Biochemist: The target is a DUF3347 domain-containing protein from Bacteroidota: MKTLLTFIAATLISIAASAQQNVQGMLDAYLEVKDDLVKSDSRQTALHAKEFLEILGSEKSFAEKEAMLGSVRKIAQTNDIEKQRTAFAELSVMMWTLVKNAGKISYDVYYQYCPMKKAYWLSREASIKNPYYGSSMLTCGKVSDKKMK

The starting antibody Fv, numbered sequentially along each chain (H: heavy, L: light, unprefixed residues the target's), is: VH: DVQLQESGPSLVKPSQTLSLTCSVTGDSITRGSWSWIRKFPGNRLEYMGYVLSDGHIYYNPSLKSRISITRDTSKNQYYLDLNSVTTEDTATYYCANLQGGYWGQGTLVTVSA VL: DIVLTQSPATLSVTPGNSVSLSCRASQSVDDYLHWYQQKSHESPRLLIKYADTLESGIPSRFRGRGRGTRFRLSINSVETEDFGMYFCQQLMPQPRTFGGGTKLEIK

Backbone model:
Amino acid sequence: MKTLLTFIAATLISIAASAQQNVQGMLDAYLEVKDDLVKSDSRQTALHAKEFLEILGSEKSFAEKEAMLGSVRKIAQTNDIEKQRTAFAELSVMMWTLVKNAGKISYDVYYQYCPMKKAYWLSREASIKNPYYGSSMLTCGKVSDKKMK
Amino acid sequence: DVQLQESGPSLVKPSQTLSLTCSVTGDSITRGSWSWIRKFPGNRLEYMGYVLSDGHIYYNPSLKSRISITRDTSKNQYYLDLNSVTTEDTATYYCANLQGGYWGQGTLVTVSA
Amino acid sequence: DIVLTQSPATLSVTPGNSVSLSCRASQSVDDYLHWYQQKSHESPRLLIKYADTLESGIPSRFRGRGRGTRFRLSINSVETEDFGMYFCQQLMPQPRTFGGGTKLEIK
């Protein structure tokens, strides 16, 4: 009885630790796509999104996986920056859910919001560099939530 | 291959409205963001305003009460109206995409009585 | 508004020599600075995006660098077609602003 319960608890801890590591890798890939969109570079956005697809595809099943794959695939399959930004807004909400619910991450994460676009994103910086407008409205936004290292 | 061309009057009287058209070929104006810029005598450049791809408009605060930017997607054109002009508004007016890679040839507008 | 100060106002050079143009911002614009060339009776031409990225179709003799408040445009081995006006432009806070320009002329 006690030994079996200990075995189940150790298994659950291992799954949680593995999920935390994978969230860090997915977050790193997400932030590369975000930085490309801040520079309005649709070609690099698509290339980094293809790399993100590989990282996501290697993950064991989790609740948001199929929806995130769908959003990242939309980004990877086009050079139309407005289509990329629309899918990125969907991705950002799901990415925040993963980061918020993860254990430790290796850096501070800020959940940011632009009222004009009515869309969220994640950043390592508290300062605003808007991925939906790039330099056309670079500083549009504010920090709405955060997760500290 | 995107091209822009300014058109409109070359002479406007003080207190009137300066109205310019930018005709765009080679891309849809709904896919990009589009600006008006002017160059004064003495080589000073000023961003006047722009329309973003999602339809939001930015006006330079120095012009906010006098400037209007609109677009007609069926004609693939966007427009500048500058109200209550003075001789200080004499400049070469350019339309350009917001990224700055494509510019019209510019049109000199003189404000004189 | 961000003030961009370009120096020198005029730069005289013999073709084949190299030059460097300066742009100073009144406060940090990170790397959100573009460089334009404007020849007589022409529209501005975008040369450098985001401080250091060469625009497609621009010769590799042009190089931009800088971050924050200090930026430079270098032209390695100036050619006769390079003479004209050069402007820096910031695009971080609104409104976007231009520098006063540097005239590059034949010595």
């Amino acid at each position: 009885m006690k030994t079996l319960l200990t075995f189940i608890a150790a298994t659950l801890i291992s799954i949680a630790a593995s999920a935390q590591q994978n969230v860090q890798g997915m977050l790193d890939a997400y932030l590369e796509v975000k930085d490309d969109l801040v520079k309005s570079d649709s070609r690099q956005t698509a290339l980094h999104a293809k790399e993100f697809l590989e990282i996501l595809g290697s993950e064991k099943s989790f609740a948001e996986k199929e929806a995130m794959l769908g959003s990242v695939r939309k980004i990877a399959q086009t050079n139309d920056i407005e289509k990329q930004r629309t899918a990125f807004a969907e991705l950002s909400v799901m990415m925040w859910t993963l980061v918020k619910n993860a254990g430790k991450i290796s850096y501070d994460v800020y959940y940011q919001y632009c009222p004009m676009k009515k869309a969220y994103w994640l950043s390592r910086e508290a300062s605003i560099k808007n991925p939906y407008y790039g330099s056309s409205m670079l500083t549009c936004g504010k920090v709405s939530d955060k997760k500290m290292k | 291959d995107v091209q822009l061309q300014e058109s409109g009057p070359s002479l406007v009287k003080p207190s009137q409205t300066l109205s310019l058209t930018c005709s765009v070929t080679g891309d849809s104006i709904t896919r990009g963001s589009w600006s008006w810029i002017r160059k004064f005598p003495g080589n000073r450049l000023e961003y006047m305003g722009y329309v973003l791809s999602d339809g939001h408009i930015y006006y330079n605060p120095s012009l906010k009460s006098r400037i209007s930017i609109t677009r007609d997607t069926s004609k693939n054109q966007y427009y500048l109206d500058l109200n209550s002009v003075t001789t200080e508004d004499t400049a070469t007016y350019y339309c350009a995409n917001l990224q700055g890679g494509y510019w019209g040839q510019g049109t000199l507008v003189t404000v004189s009585a | 508004d961000i003030v961009l100060t370009q120096s020198p106002a005029t730069l005289s050079v013999t073709p084949g020599n190299s030059v460097s143009l300066s742009c100073r911002a009144s406060q940090s614009v990170d790397d959100y600075l573009h460089w334009y060339q404007q020849k007589s009776h022409e529209s501005p031409r975008l040369l450098i995006k985001y401080a250091d990225t060469l625009e497609s179709g621009i010769p590799s003799r042009f190089r931009g660098r800088g971050r924050g408040t200090r930026f430079r445009l270098s032209i390695n081995s100036v050619e006769t077609e390079d003479f004209g006006m050069y402007f820096c432009q910031q695009l971080m806070p609104q409104p976007r602003t231009f520098g006063g320009g540097t005239k590059l002329e034949i010595k």

Structural biologist: Every structure and binding outcome here is computed, not measured.

Biochemist: I wonder whether L:Y32F makes this a weaker binder.

Structural biologist: Yes, it is predicted to be weaker. In CDR-L1, L:Y32 lies against K39, K129 and L138. Phenylalanine keeps the ring and drops only the hydroxyl, yet the mutant cannot be placed reliably. The contacts don't explain why.

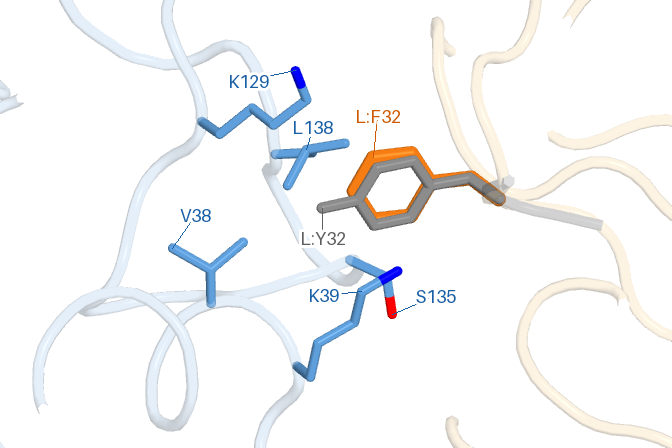
L:Y32F overlaid on the earlier pose near K39, K129 and L138, with the old side chain gray, the new one orange and target residues blue. These views use one predicted model apiece and draw its polar contacts as dashes; a bond that most other predictions lack is treated as absent in the text.

Biochemist: Does binding rise after L:Q94R?

Structural biologist: No, predicted binding falls sharply. L:Q94, in CDR-L3, hydrogen-bonds to the S136 backbone and touches M137. The mutant has no dependable pose; a longer, charged side chain may fit poorly against this uncharged stretch of loop.

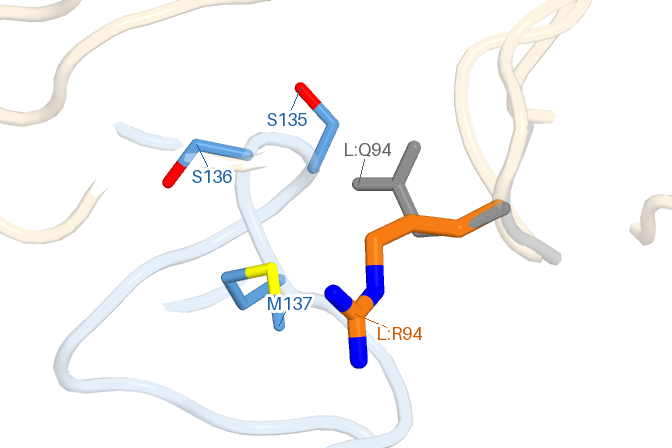
L:Q94R overlaid on the earlier pose beside S135, S136 and M137.

Biochemist: Is binding impaired by L:Y32N with L:L91Y?

Structural biologist: Yes, severely in the prediction, and the binding mode becomes uncertain. Asparagine removes the ring lying against K39, K129 and L138, while tyrosine adds bulk where L:L91 meets S135. Either could be responsible.

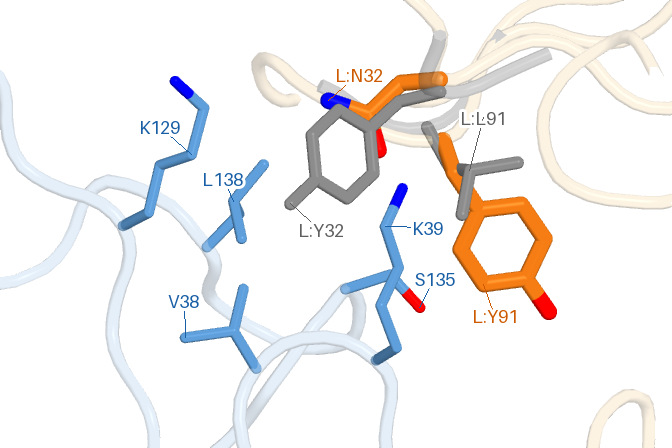
L:Y32N and L:L91Y overlaid on the earlier pose near K39, K129, S135 and L138.

Biochemist: Would H:D54W with L:Y32I give a weaker binder?

Structural biologist: Yes, far weaker as modelled, with no trustworthy placement. H:D54, in CDR-H2, rests against Y133 and hydrogen-bonds to it. Tryptophan replaces that small acceptor with a bulky ring system, and isoleucine takes away the flat face of L:Y32. Their effects can't be separated.

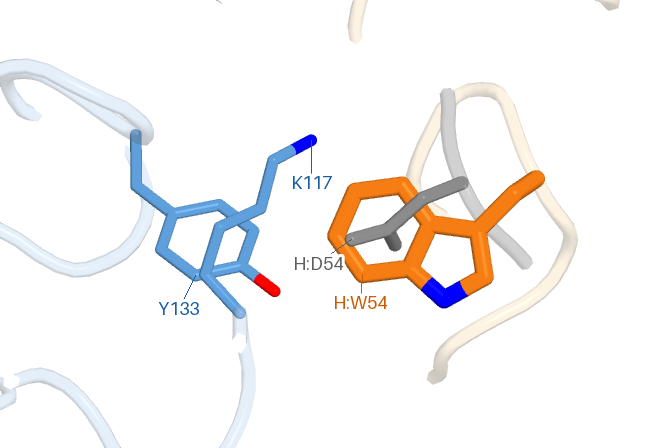
H:D54W overlaid on the earlier pose beside K117 and Y133.

Biochemist: Tell me whether binding rises after L:L91M.

Structural biologist: No, it is predicted to stay about flat. Methionine touches S135 as leucine does. Elsewhere, H:Y50 settles against S136 and L:Y32 reaches V38, while H:L98 leaves S136 and L:Q94 leaves M137. A similarly sized hydrophobic residue seems interchangeable here. The starting design remains the incumbent.

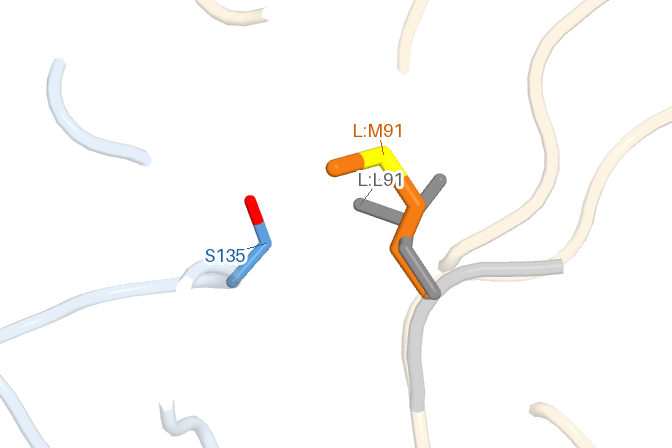
L:L91M beside S135.

Biochemist: Does H:L98H impair binding?

Structural biologist: Yes, it is expected to. H:L98, in CDR-H3, sits against S136, and the histidine mutant has no well-defined pose. A rigid ring may be awkward in that space.

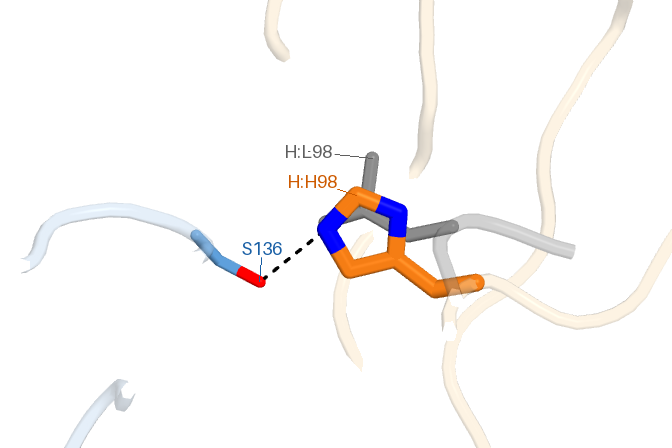
H:L98H beside S136.

Biochemist: Might L:D31Y with L:R96Y weaken the binder?

Structural biologist: Yes, the prediction is weaker, and the docking is unreliable. L:D31 forms a salt bridge with the helical K39, and L:R96 hydrogen-bonds to the backbone and side chain of S135. Tyrosines remove both charges and add rings, so neither mutation can be singled out.

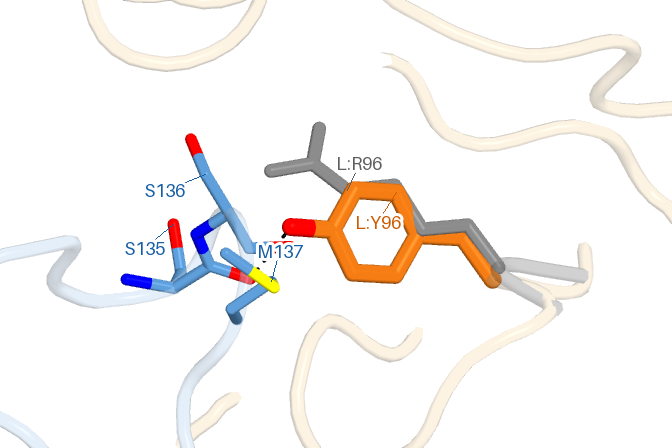
L:R96Y near S135, S136 and M137.

Biochemist: Does binding rise after H:Y50N with L:R96M?

Structural biologist: Yes, predicted binding rises greatly, making this mutant the incumbent. H:Y50 gives up its hydrogen bond to the S136 backbone and L:R96 its bonding to S135; the replacements only graze these serines. H:L98 also leaves S136. However, H:S33 now hydrogen-bonds to S136, H:L52 rests against it, and the H:G32 backbone bonds to E82. Smaller side chains may let the target loop seat better, though the credit belongs to the pair.

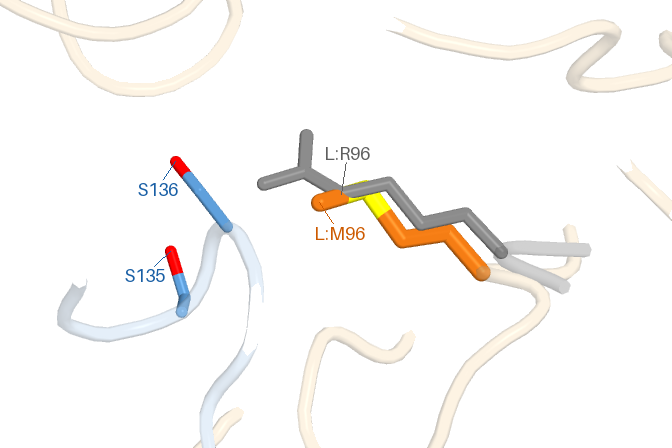
L:R96M beside S135 and S136.

Biochemist: Is binding impaired by L:Y32F with L:Y50F?

Structural biologist: Not at all; it is predicted to improve, and both are carried forward. L:F32 keeps the contacts that tyrosine makes in the incumbent, with V38, K39, K129 and L138. In CDR-L2, L:F50 stays against K39 without tyrosine's hydrogen bond to that backbone. The L:L91 backbone gains a bond to S135, and L:M96 closes on that serine, while H:D54 loses a salt bridge to K117 and L:Q94 slips off M137.

Rings seem sufficient for covering the lysines' aliphatic stems here. Since L:Y32F alone is unfavorable in the starting design, its effect apparently depends on the accompanying mutations.

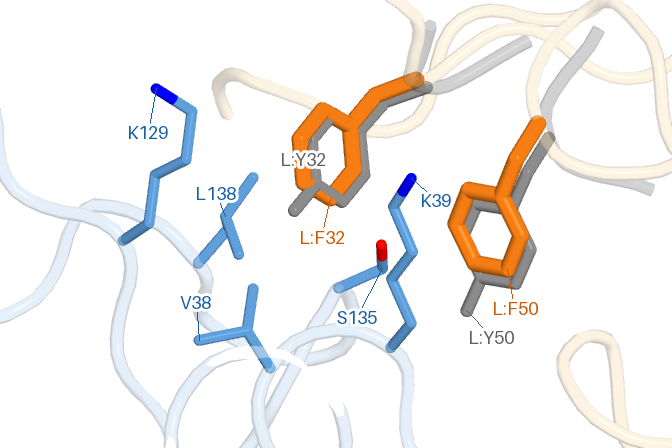
L:Y32F and L:Y50F near V38, K39, K129, S135 and L138.

Biochemist: I wonder whether H:L98N makes a weaker binder.

Structural biologist: Not weaker, just about equivalent in the prediction, so the incumbent stays. Leucine here now has no consistent target contact, whereas asparagine touches S136. H:Q99 trades its hydrogen bond with S136 for one with the S40 backbone, and H:R31 leans against D80. These exchanges appear to cancel.

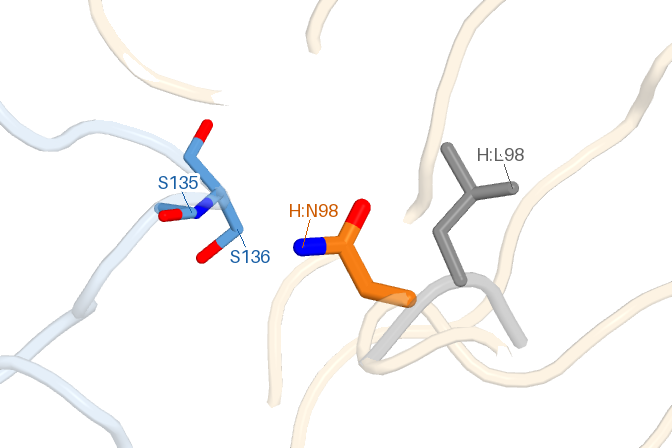
H:L98N near S135 and S136.

Biochemist: Does binding rise after H:T30H with H:D54S?

Structural biologist: No, computed binding drops steeply, leaving no credible pose. H:T30, in CDR-H1, only brushes E82, while H:D54 lies against Y133 and hydrogen-bonds to it. Serine is shorter and uncharged. Both mutants replacing this aspartate fare badly, which suggests it matters, but each carries a second mutation.

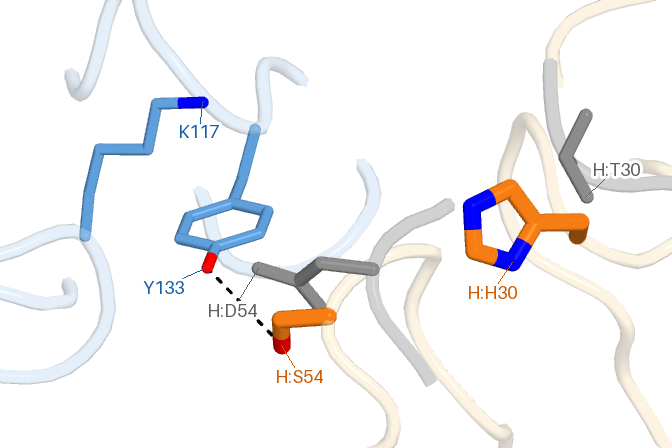
H:D54S and H:T30H, with K117 and Y133 drawn.

Biochemist: Is binding impaired by L:P93T?

Structural biologist: No, it is modelled as enhanced, and this becomes the incumbent. The proline skims T139, and threonine makes no lasting target contact. Neighboring L:M92 shifts from L138 to K129, and H:R31 comes against D80. The benefit is probably indirect, perhaps from relaxing proline's constraint on the CDR-L3 backbone.

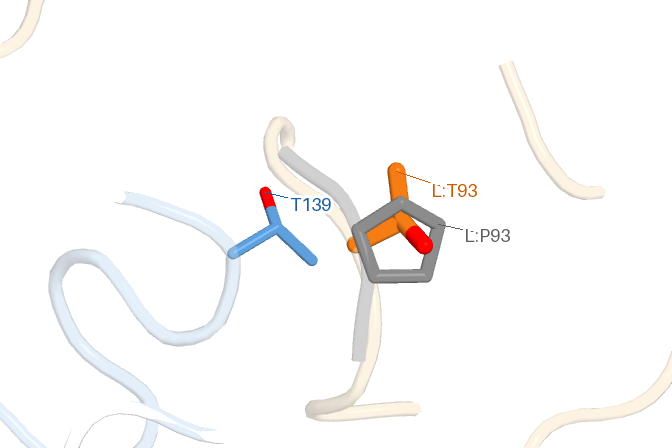
L:P93T near T139.

Biochemist: Would L:F50D with L:M92I weaken the binder?

Structural biologist: Yes, it is predicted to. Aspartate keeps contact with K39 and adds a salt bridge, while isoleucine touches L138 instead of methionine's partner, K129. The new charge pair evidently isn't enough. Losing the ring over K39, losing the K129 contact, or both may outweigh it.

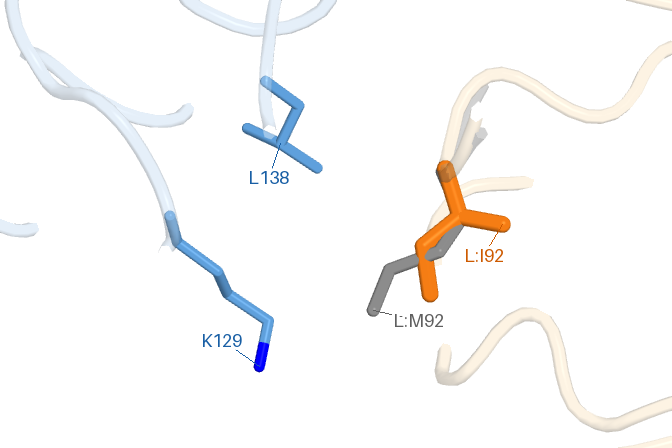
L:M92I near K129 and L138.

Biochemist: Tell me whether binding rises after H:R31S with L:Q94I.

Structural biologist: No, it falls in the prediction. H:R31 lies along D80 and E82 and forms a salt bridge with D80; serine scarcely reaches either. Isoleucine touches M137 but cannot make glutamine's hydrogen bond to the S136 backbone. Each mutation removes a polar interaction, and either could account for the decline.

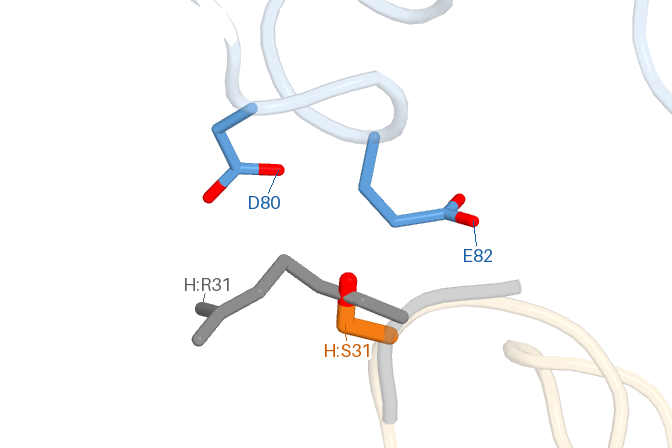
H:R31S beside D80 and E82.

Biochemist: Which design comes out best overall?

Structural biologist: The one carrying H:Y50N, L:Y32F, L:Y50F, L:P93T and L:R96M. It is predicted to bind far better than the start, with a confidently modelled interface.

Its sequence is: VH: DVQLQESGPSLVKPSQTLSLTCSVTGDSITRGSWSWIRKFPGNRLEYMGNVLSDGHIYYNPSLKSRISITRDTSKNQYYLDLNSVTTEDTATYYCANLQGGYWGQGTLVTVSA VL: DIVLTQSPATLSVTPGNSVSLSCRASQSVDDFLHWYQQKSHESPRLLIKFADTLESGIPSRFRGRGRGTRFRLSINSVETEDFGMYFCQQLMTQPMTFGGGTKLEIK

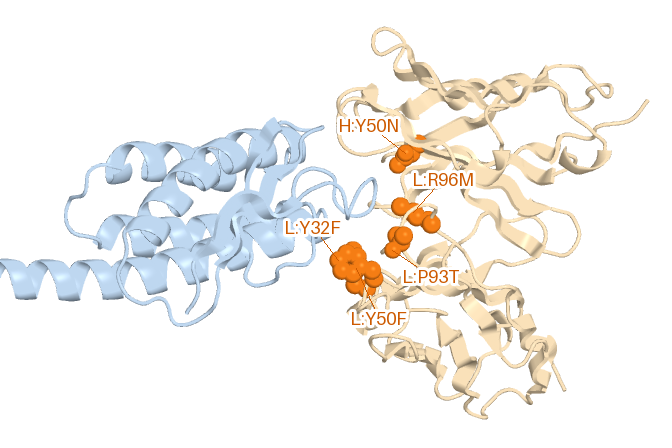
The whole final complex, with the target pale blue, the binder pale orange and side chains that differ from the start as orange spheres.

Biochemist: What does this target want from a binder?

Structural biologist: The predictions favor complementary charges combined with a close fit around the loop from Y133 to L138. The acidic L:D30 and L:D31 pair with K129 and K39, while the basic H:R31 pairs with D80, and H:S53 and the H:G32 backbone hydrogen-bond to E82. Aromatic rings at L:32 and L:50 cover K39, with L:F32 also meeting V38, K129 and L138.

Along the loop, they favor aspartate at H:54 for Y133, neutral hydrogen-bonding side chains at H:S33, H:Q99 and L:Q94 for S136, and medium-sized hydrophobic ones at H:52, L:91 and L:96. The smaller H:N50 and L:M96 are favored as a pair, and threonine is preferred to proline at L:93.

They argue against arginine at L:94 and histidine at H:98. Less certainly, because these mutations come in pairs, they also argue against removing the rings at L:32 and L:50, placing tyrosine at L:91 or L:96, and replacing H:R31, H:D54 or L:D31.